# Nanobody substitutions against a NIL domain-containing protein

The target is a NIL domain-containing protein from Chloroflexota.

Target sequence: MVTRNLRLNYPPTLAGRPVLQELIRSFELKVNLRQAHITLEEGWLEASVEGDPREIARAIAWLESEGVKVDQLGET

Starting nanobody, numbered sequentially rather than by an antibody scheme: QVQLQESGGGLVQPGGSLRLSCAASGTLSDIDVLGWYRQAPGKERELVASIFLDGKTFYAESVEGRFTISRDNVKNTLYLQMNSLKPEDTAMYYCRDVERNSWGQGTQVTVSS

The predicted pose of the binder on its target:
Amino acid sequence: MVTRNLRLNYPPTLAGRPVLQELIRSFELKVNLRQAHITLEEGWLEASVEGDPREIARAIAWLESEGVKVDQLGET
Amino acid sequence: QVQLQESGGGLVQPGGSLRLSCAASGTLSDIDVLGWYRQAPGKERELVASIFLDGKTFYAESVEGRFTISRDNVKNTLYLQMNSLKPEDTAMYYCRDVERNSWGQGTQVTVSS
């Protein structure tokens, strides 16, 4: 079990989509929302995710396939 | 660290096909999440397709229905079959071990008449 701090950057076309809910439903991760910024022109979330490193990597790949830019904060 | 080496790029006409390969220096079955990414000139690197060890796949909307990702854990190789290629598909293509954030050197795909 590891904890990764992630920033999820949404293009405007995804701003109304419940990405966090889909993430929680689709992957076995504990997700703790830390900050969020949602406007009509942009959206981003900062969250910590805790789980198996392989499950975290699966979630990142899924997010990126949906058009979410994922930045890993303070991790290699 | 696993090393990844892409091959199979080249020049192709619109509507053509290419198959990219990504050879791993280690055992591919030890890598759960693999992906193909691309970077066109002046653009940010974007995900094209990803595949999990259990066979589940995801595709970017721009390539869905035209590209197919696959992995052969016996041959230690990740593949990307690209059909119905368009000029917009011109980019450097990279394979990635998402867990370890390891990238290959890239292979150029150019779609031009």
């Amino acid at each position: 079990m590891v904890t990764r701090n992630l920033r999820l950057n949404y293009p405007p076309t995804l701003a109304g989509r419940p990405v966090l809910q889909e993430l929680i439903r689709s992957f076995e991760l504990k997700v703790n929302l830390r900050q969020a910024h949602i406007t009509l022109e942009e959206g981003w979330l900062e969250a910590s995710v805790e789980g198996d490193p392989r499950e975290i990597a699966r979630a990142i790949a899924w997010l990126e396939s949906e058009g979410v830019k994922v930045d890993q904060l303070g991790e290699t | 660290q696993v090393q990844l080496q892409e091959s199979g790029g080249g020049l192709v006409q619109p509507g053509g096909s290419l198959r990219l390969s990504c050879a791993a220096s280690g055992t591919l079955s030890d890598i759960d999440v693999l992906g193909w990414y691309r970077q066109a000139p002046g653009k940010e690197r974007e995900l094209v397709a990803s595949i999990f060890l259990d066979g589940k796949t995801f595709y970017a909307e721009s390539v869905e229905g035209r590209f197919t990702i696959s992995r052969d854990n016996v041959k230690n190789t990740l593949y990307l079959q690209m059909n119905s290629l368009k000029p917009e598909d011109t980019a450097m293509y990279y394979c990635r071990d998402v867990e370890r954030n390891s990238w290959g050197q890239g292979t150029q795909v150019t779609v031009s008449s």

Every structure and binding outcome here comes from computation, not experiment.

## Phe52→Gln and Glu99→Tyr

With Phe52→Gln in CDR2 and Glu99→Tyr in CDR3, predicted affinity increases greatly over the starting design. Gln52 lies against target Arg58, as the phenylalanine did. Glu99 touched target Arg54 and Ala57, whereas Tyr99 contacts Arg4, Pro53, Ile56 and Ala57 and hydrogen-bonds to Arg4. A ring plausibly suits this partly nonpolar patch, though either substitution could contribute. Both carry forward into the template, the best design so far.

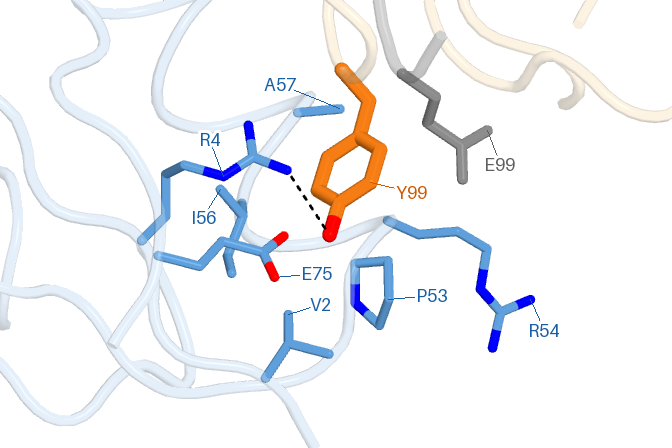
Glu99→Tyr, with the old side chain gray, the new one orange, and target residues including Arg4, Pro53 and Ile56 blue. Throughout, dashed lines are the polar contacts of just the one model drawn; the description keeps to bonds found in a majority of the models.

## Val33→Ala and Leu53→Pro

Combining Val33→Ala in CDR1 with Leu53→Pro in CDR2 ranks far lower, and the model cannot place the variant reliably. Val33 rested on target Ala57 and Arg58, while binder Leu53 only grazed Arg58. Lost packing or a loop distorted by proline could be responsible.

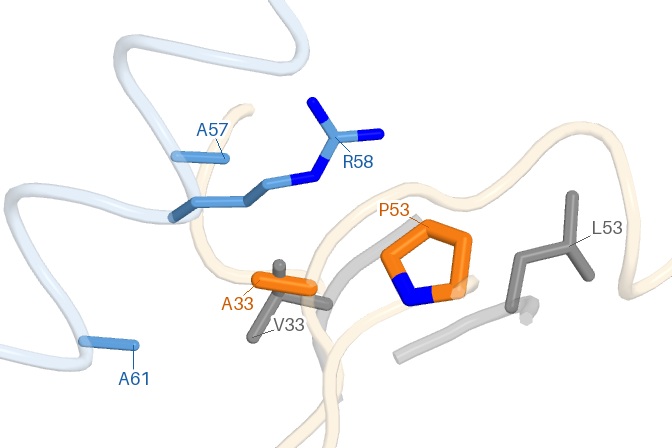
Val33→Ala and Leu53→Pro beside target Ala57, Arg58 and Ala61.

## Tyr99→Leu

Tyr99→Leu comes out behind in the prediction. Leucine keeps the backbone hydrogen bond to target Arg4 but loses the other hydrogen bond to it and the contact with target Ile56. It seems to fill this site less completely than tyrosine.

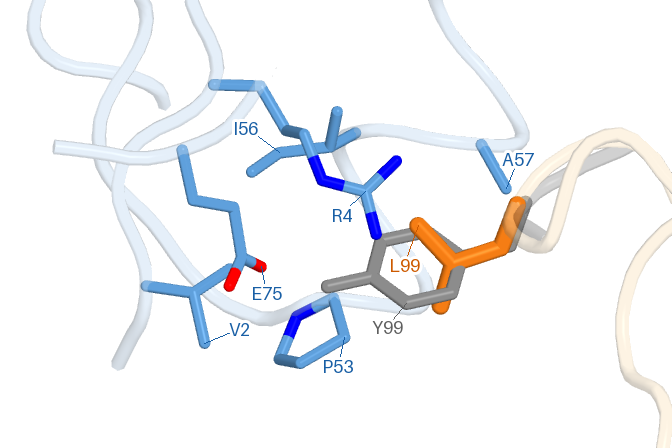
Tyr99→Leu among target Arg4, Pro53, Ile56 and Ala57.

## Asp54→Phe and Tyr99→Lys

Predicted affinity decreases sharply with Asp54→Phe in CDR2 plus Tyr99→Lys, and no dependable complex emerges. The first removes a salt bridge to target Arg58, and the second puts a positive charge near target Arg4. Either could be costly.

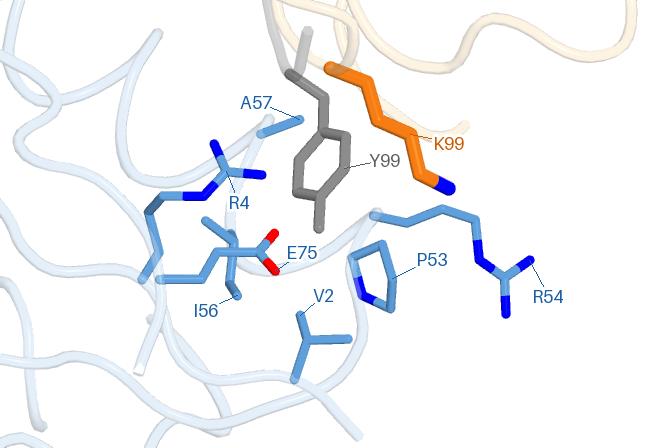
Tyr99→Lys overlaid on the template's pose, near target Arg4, Pro53 and Arg54.

## Asp32→Glu

Asp32→Glu in CDR1 ranks higher and becomes the template. Glutamate keeps the contact with target Arg54 and the salt bridge to Arg58, and adds packing against Ala57 and Arg58. The extra methylene probably lets it lie along the target helix, although binder Asp54 loses its own salt bridge to Arg58.

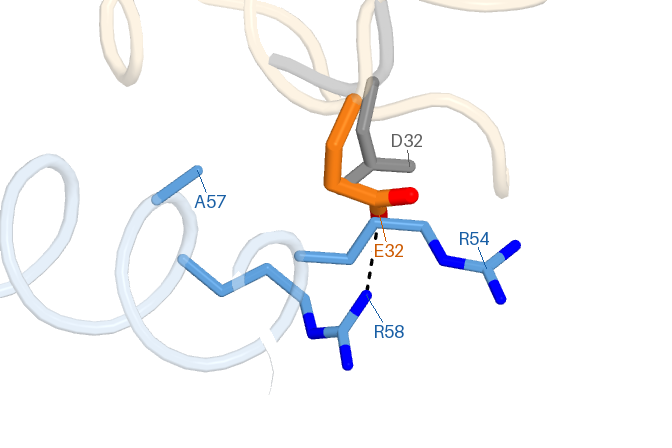
Asp32→Glu with target Arg54, Ala57 and Arg58.

## Leu28→Ile and Asn101→Phe

The variant with Leu28→Ile in CDR1 and Asn101→Phe in CDR3 comes out ahead in the prediction, and both substitutions join the template. Residue 28 makes no consistent target contact in either form. Asn101 touched only target Gln72, whereas Phe101 also reaches Arg4, Leu6, Ile60, Val70 and Asp71, spanning strands and helix. Covering this patch may outweigh the backbone hydrogen bond that binder Val98 loses to Gln72, but the pair leaves the credit unassigned.

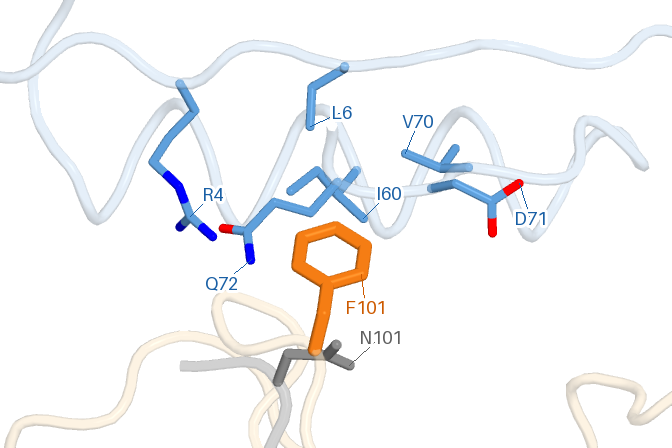
Asn101→Phe among target Arg4, Leu6, Ile60, Val70, Asp71 and Gln72.

## Glu32→Lys

By the model, Glu32→Lys makes the nanobody far less likely to bind, and its placement becomes uncertain. A positive charge replaces the acid that sat against target Arg54 and Arg58, presumably turning attraction into repulsion.

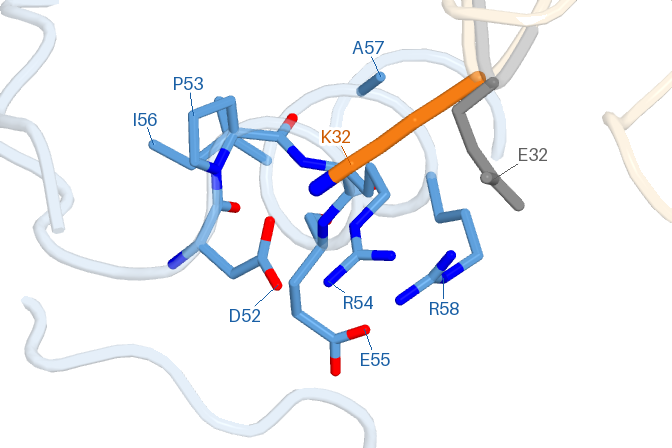
Glu32→Lys overlaid on the template's pose, near target Arg54 and Arg58.

## Glu32→Arg and Phe101→Asp

Together, Glu32→Arg and Phe101→Asp rank far lower, with no trustworthy binding geometry. Arg32 would face the target's Arg54 and Arg58, while Asp101 would bring a charge to its Leu6, Ile60 and Val70. Both look chemically mismatched.

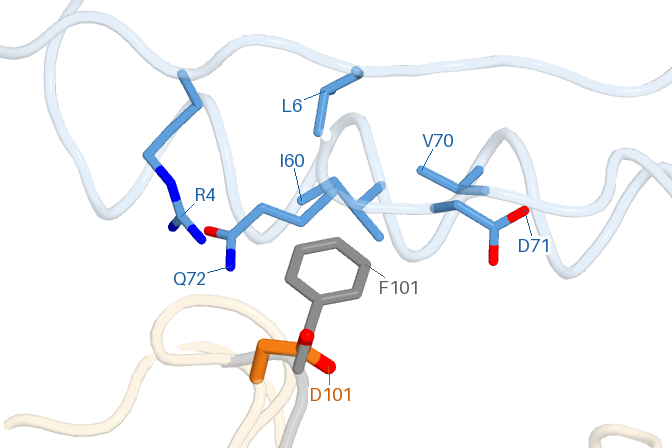
Phe101→Asp overlaid on the template's pose, near target Leu6, Ile60 and Val70.

## Phe101→Tyr

Predicted affinity decreases with Phe101→Tyr. Tyrosine gains a hydrogen bond to target Arg4 and still touches Gln72, but leaves Leu6, Ile60, Val70 and Asp71. The hydroxyl probably keeps the ring from settling onto the nonpolar surface.

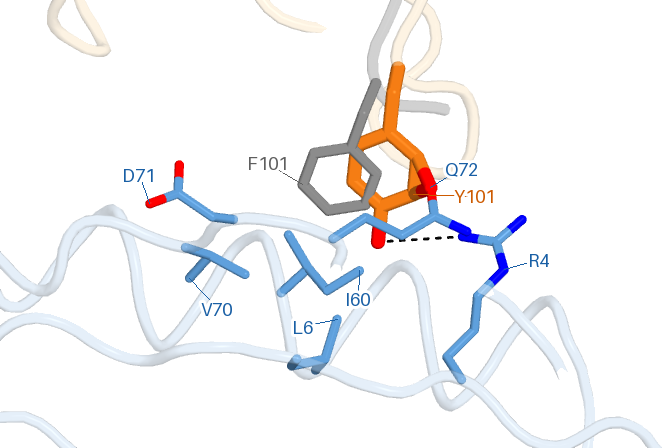
Phe101→Tyr with target Arg4, Leu6, Ile60 and Gln72.

## Val98→Arg

Val98→Arg in CDR3 falls far behind in the prediction and cannot be positioned with confidence. Valine sat against Ile60 and Ala61 on the target helix, where a long, charged side chain likely finds too little room or water.

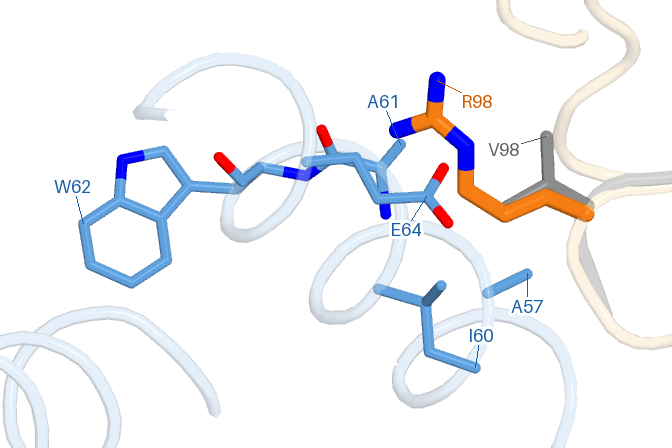
Val98→Arg overlaid on the template's pose, near target Ile60, Ala61 and Glu64.

## Phe58→Asp and Tyr99→Val

With Phe58→Asp in CDR2 and Tyr99→Val, the variant ranks far lower and lacks a reliable bound arrangement. Two rings disappear, one from target Ser65 and one from the patch around target Pro53. Lost packing is a plausible cause, but the two effects cannot be separated.

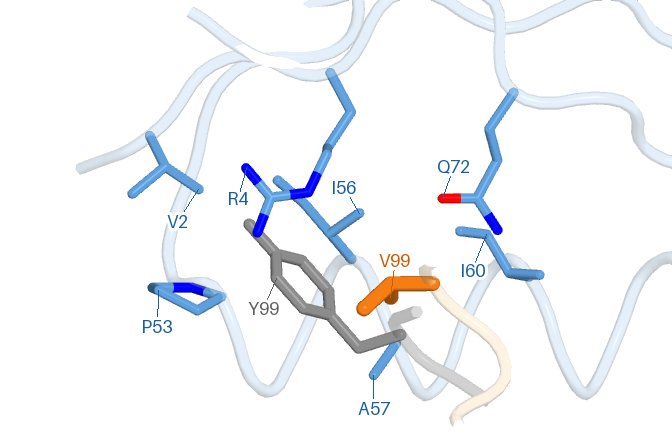
Tyr99→Val among target Arg4, Pro53, Ile56 and Ala57.

## Tyr99→Phe

Tyr99→Phe greatly decreases predicted affinity. Phenylalanine nevertheless retains tyrosine's packing and the backbone hydrogen bond to target Arg4, and adds target Val2. Binder Phe101 does lose target Val70 and Asp71, but the contacts do not fully explain so large a drop.

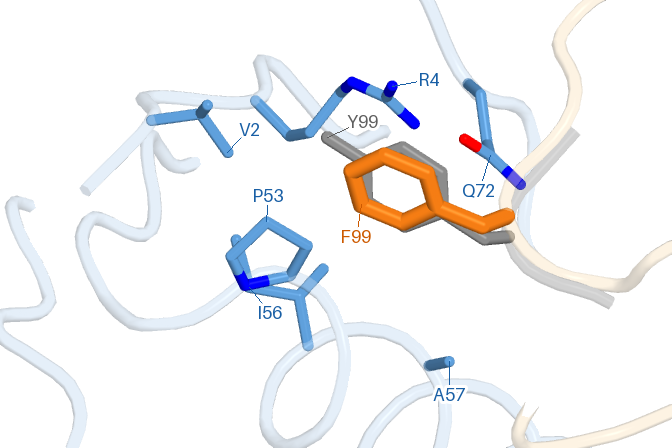
Tyr99→Phe with target Val2, Arg4, Pro53 and Ile56.

## Phe101→Ile

The Phe101→Ile variant is much less likely to bind, by the model. Of the ring's target partners, isoleucine keeps only Gln72, and binder Val98 regaining its backbone hydrogen bond to that residue does not compensate. A shorter, β-branched side chain apparently cannot reach the nonpolar patch.

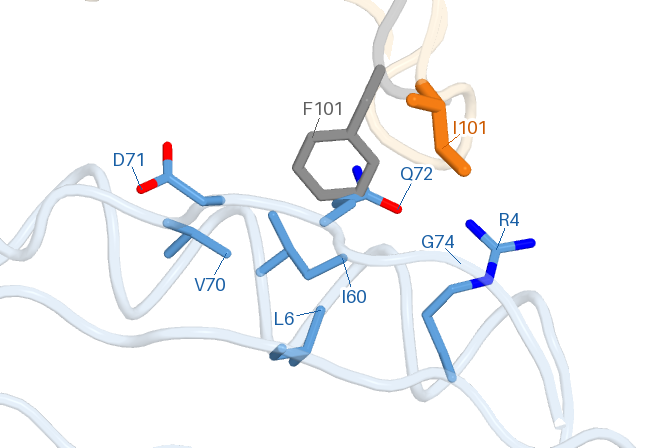
Phe101→Ile with target Leu6, Ile60, Val70 and Gln72.

## Phe101→Leu

Phe101→Leu ranks far lower. Leucine also touches only target Gln72, although binder Tyr99 gains a hydrogen bond to target Glu75. Since moving the branch point does not help, the site seems to need the reach and flatness of a ring as well as hydrophobicity.

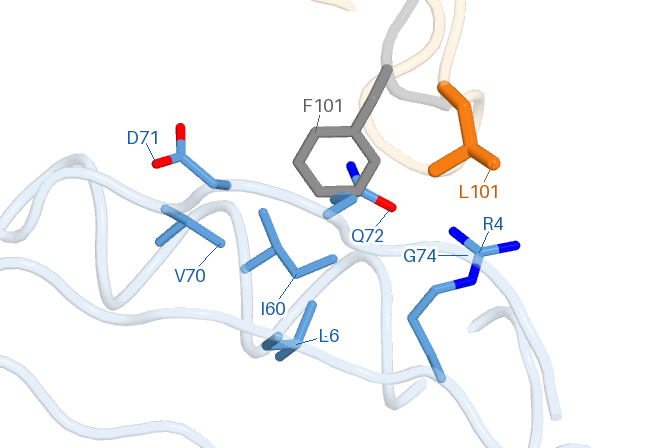
Phe101→Leu with target Leu6, Ile60, Val70 and Gln72.

## Tyr99→Glu and Phe101→Asp

Pairing Tyr99→Glu with Phe101→Asp comes out far behind in the prediction, and the nanobody shifts on the target. Glu99 touches target Pro53, Arg54 and Ala57 but loses Arg4 and Ile56, while Asp101 finds no steady partner. Despite the nearby arginines, these acids appear to be poor replacements for the rings.

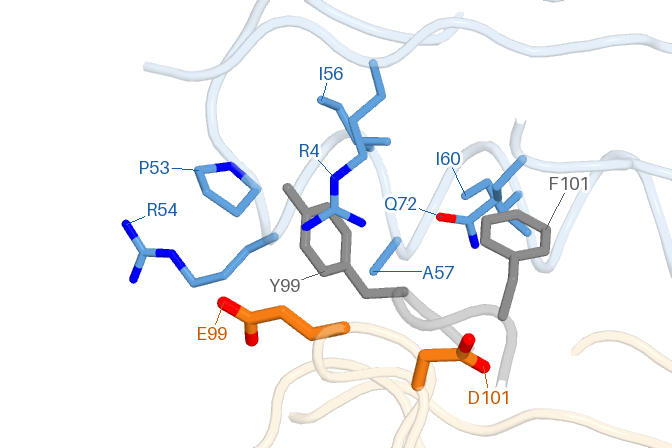
Tyr99→Glu and Phe101→Asp with target Arg4, Pro53, Arg54 and Gln72.

## Val33→Ala

Val33→Ala alone leaves predicted affinity about the same, so the template keeps valine. Alanine only brushes target Ala57 and Ala61 and loses Arg58, while binder Glu32 and Phe58 gain contacts that may compensate. This points to Leu53→Pro as the likelier problem in the earlier pair, though the template has since changed.

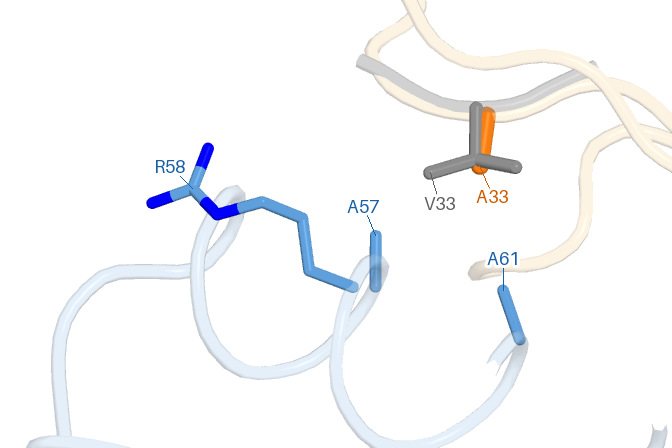
Val33→Ala beside target Ala57, Arg58 and Ala61.

## Arg96→Lys and Tyr99→Gln

The CDR3 substitutions Arg96→Lys and Tyr99→Gln rank far lower, leaving the binding mode unresolved. Arg96 formed a salt bridge with target Glu64, which the shorter lysine may not reproduce, and glutamine lacks the ring that met target Pro53 and Ile56. Either could account for the loss.

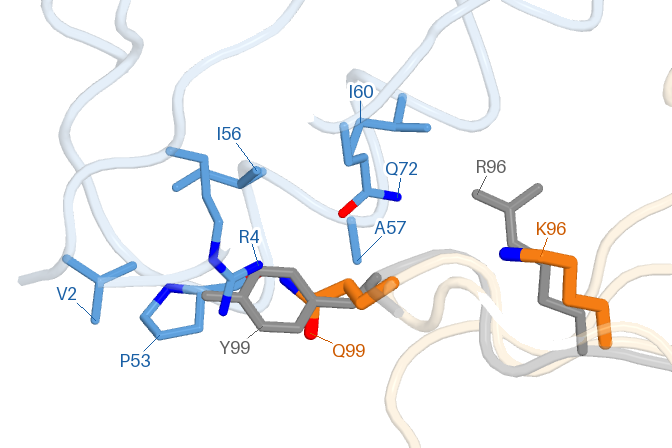
Tyr99→Gln and Arg96→Lys with target Arg4, Pro53, Ile56 and Ile60.

## Glu32→Gln

Predicted affinity decreases steeply with Glu32→Gln, and the model finds no convincing placement. Glutamine is about the size of glutamate but cannot form the salt bridge to target Arg58, which suggests that the charge itself matters.

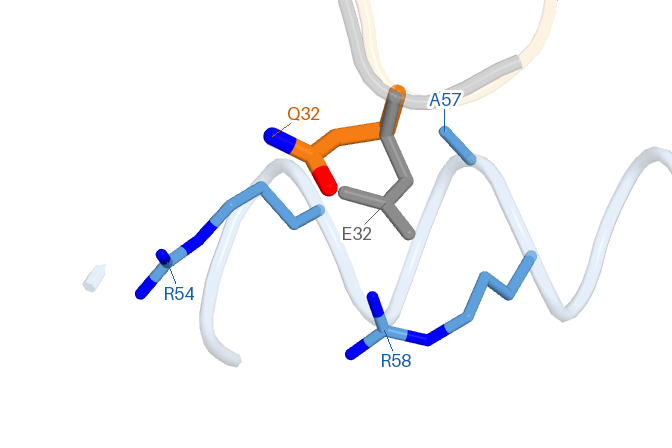
Glu32→Gln overlaid on the template's pose, near target Arg54, Ala57 and Arg58.

## The final design and what the target wants

The best design carries Leu28→Ile, Asp32→Glu, Phe52→Gln, Glu99→Tyr and Asn101→Phe. It ranks far higher than the start, and its interface is predicted with moderate confidence.

Final sequence: QVQLQESGGGLVQPGGSLRLSCAASGTISDIEVLGWYRQAPGKERELVASIQLDGKTFYAESVEGRFTISRDNVKNTLYLQMNSLKPEDTAMYYCRDVYRFSWGQGTQVTVSS

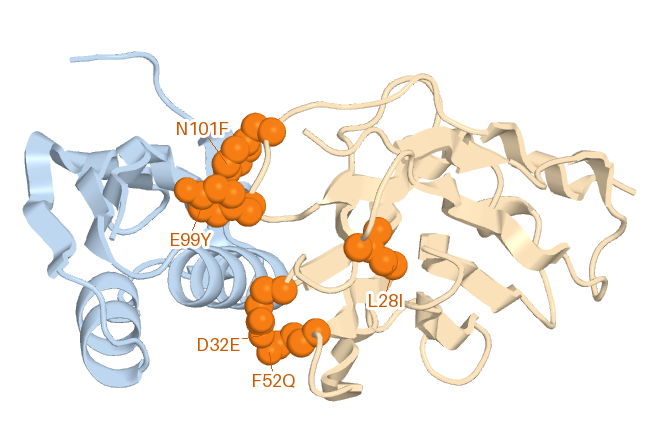
The whole final complex, with the target pale blue, the binder pale orange, and side chains that differ from the start as orange spheres.

The predictions favor an acid at binder position 32, preferably glutamate, facing target Arg54 and Arg58. In CDR3 they favor tyrosine at 99, against target Arg4, Pro53, Ile56 and Ala57, and phenylalanine at 101, reaching target Leu6, Ile60 and Val70. Between them, compact Val98 fits against target Ile60 and Ala61.

Binder Arg96 and framework Tyr37 make polar contacts with target Glu64, and binder Phe58 rests on target Ser65, though no variant tests any of these alone. Binder position 33 tolerates alanine.

The predictions disfavor a neutral amide or positive charge at 32, arginine at 98, and aliphatic or charged replacements for the rings at 99 and 101. Even those rings are not interchangeable: the model prefers the hydroxyl at 99 and its absence at 101.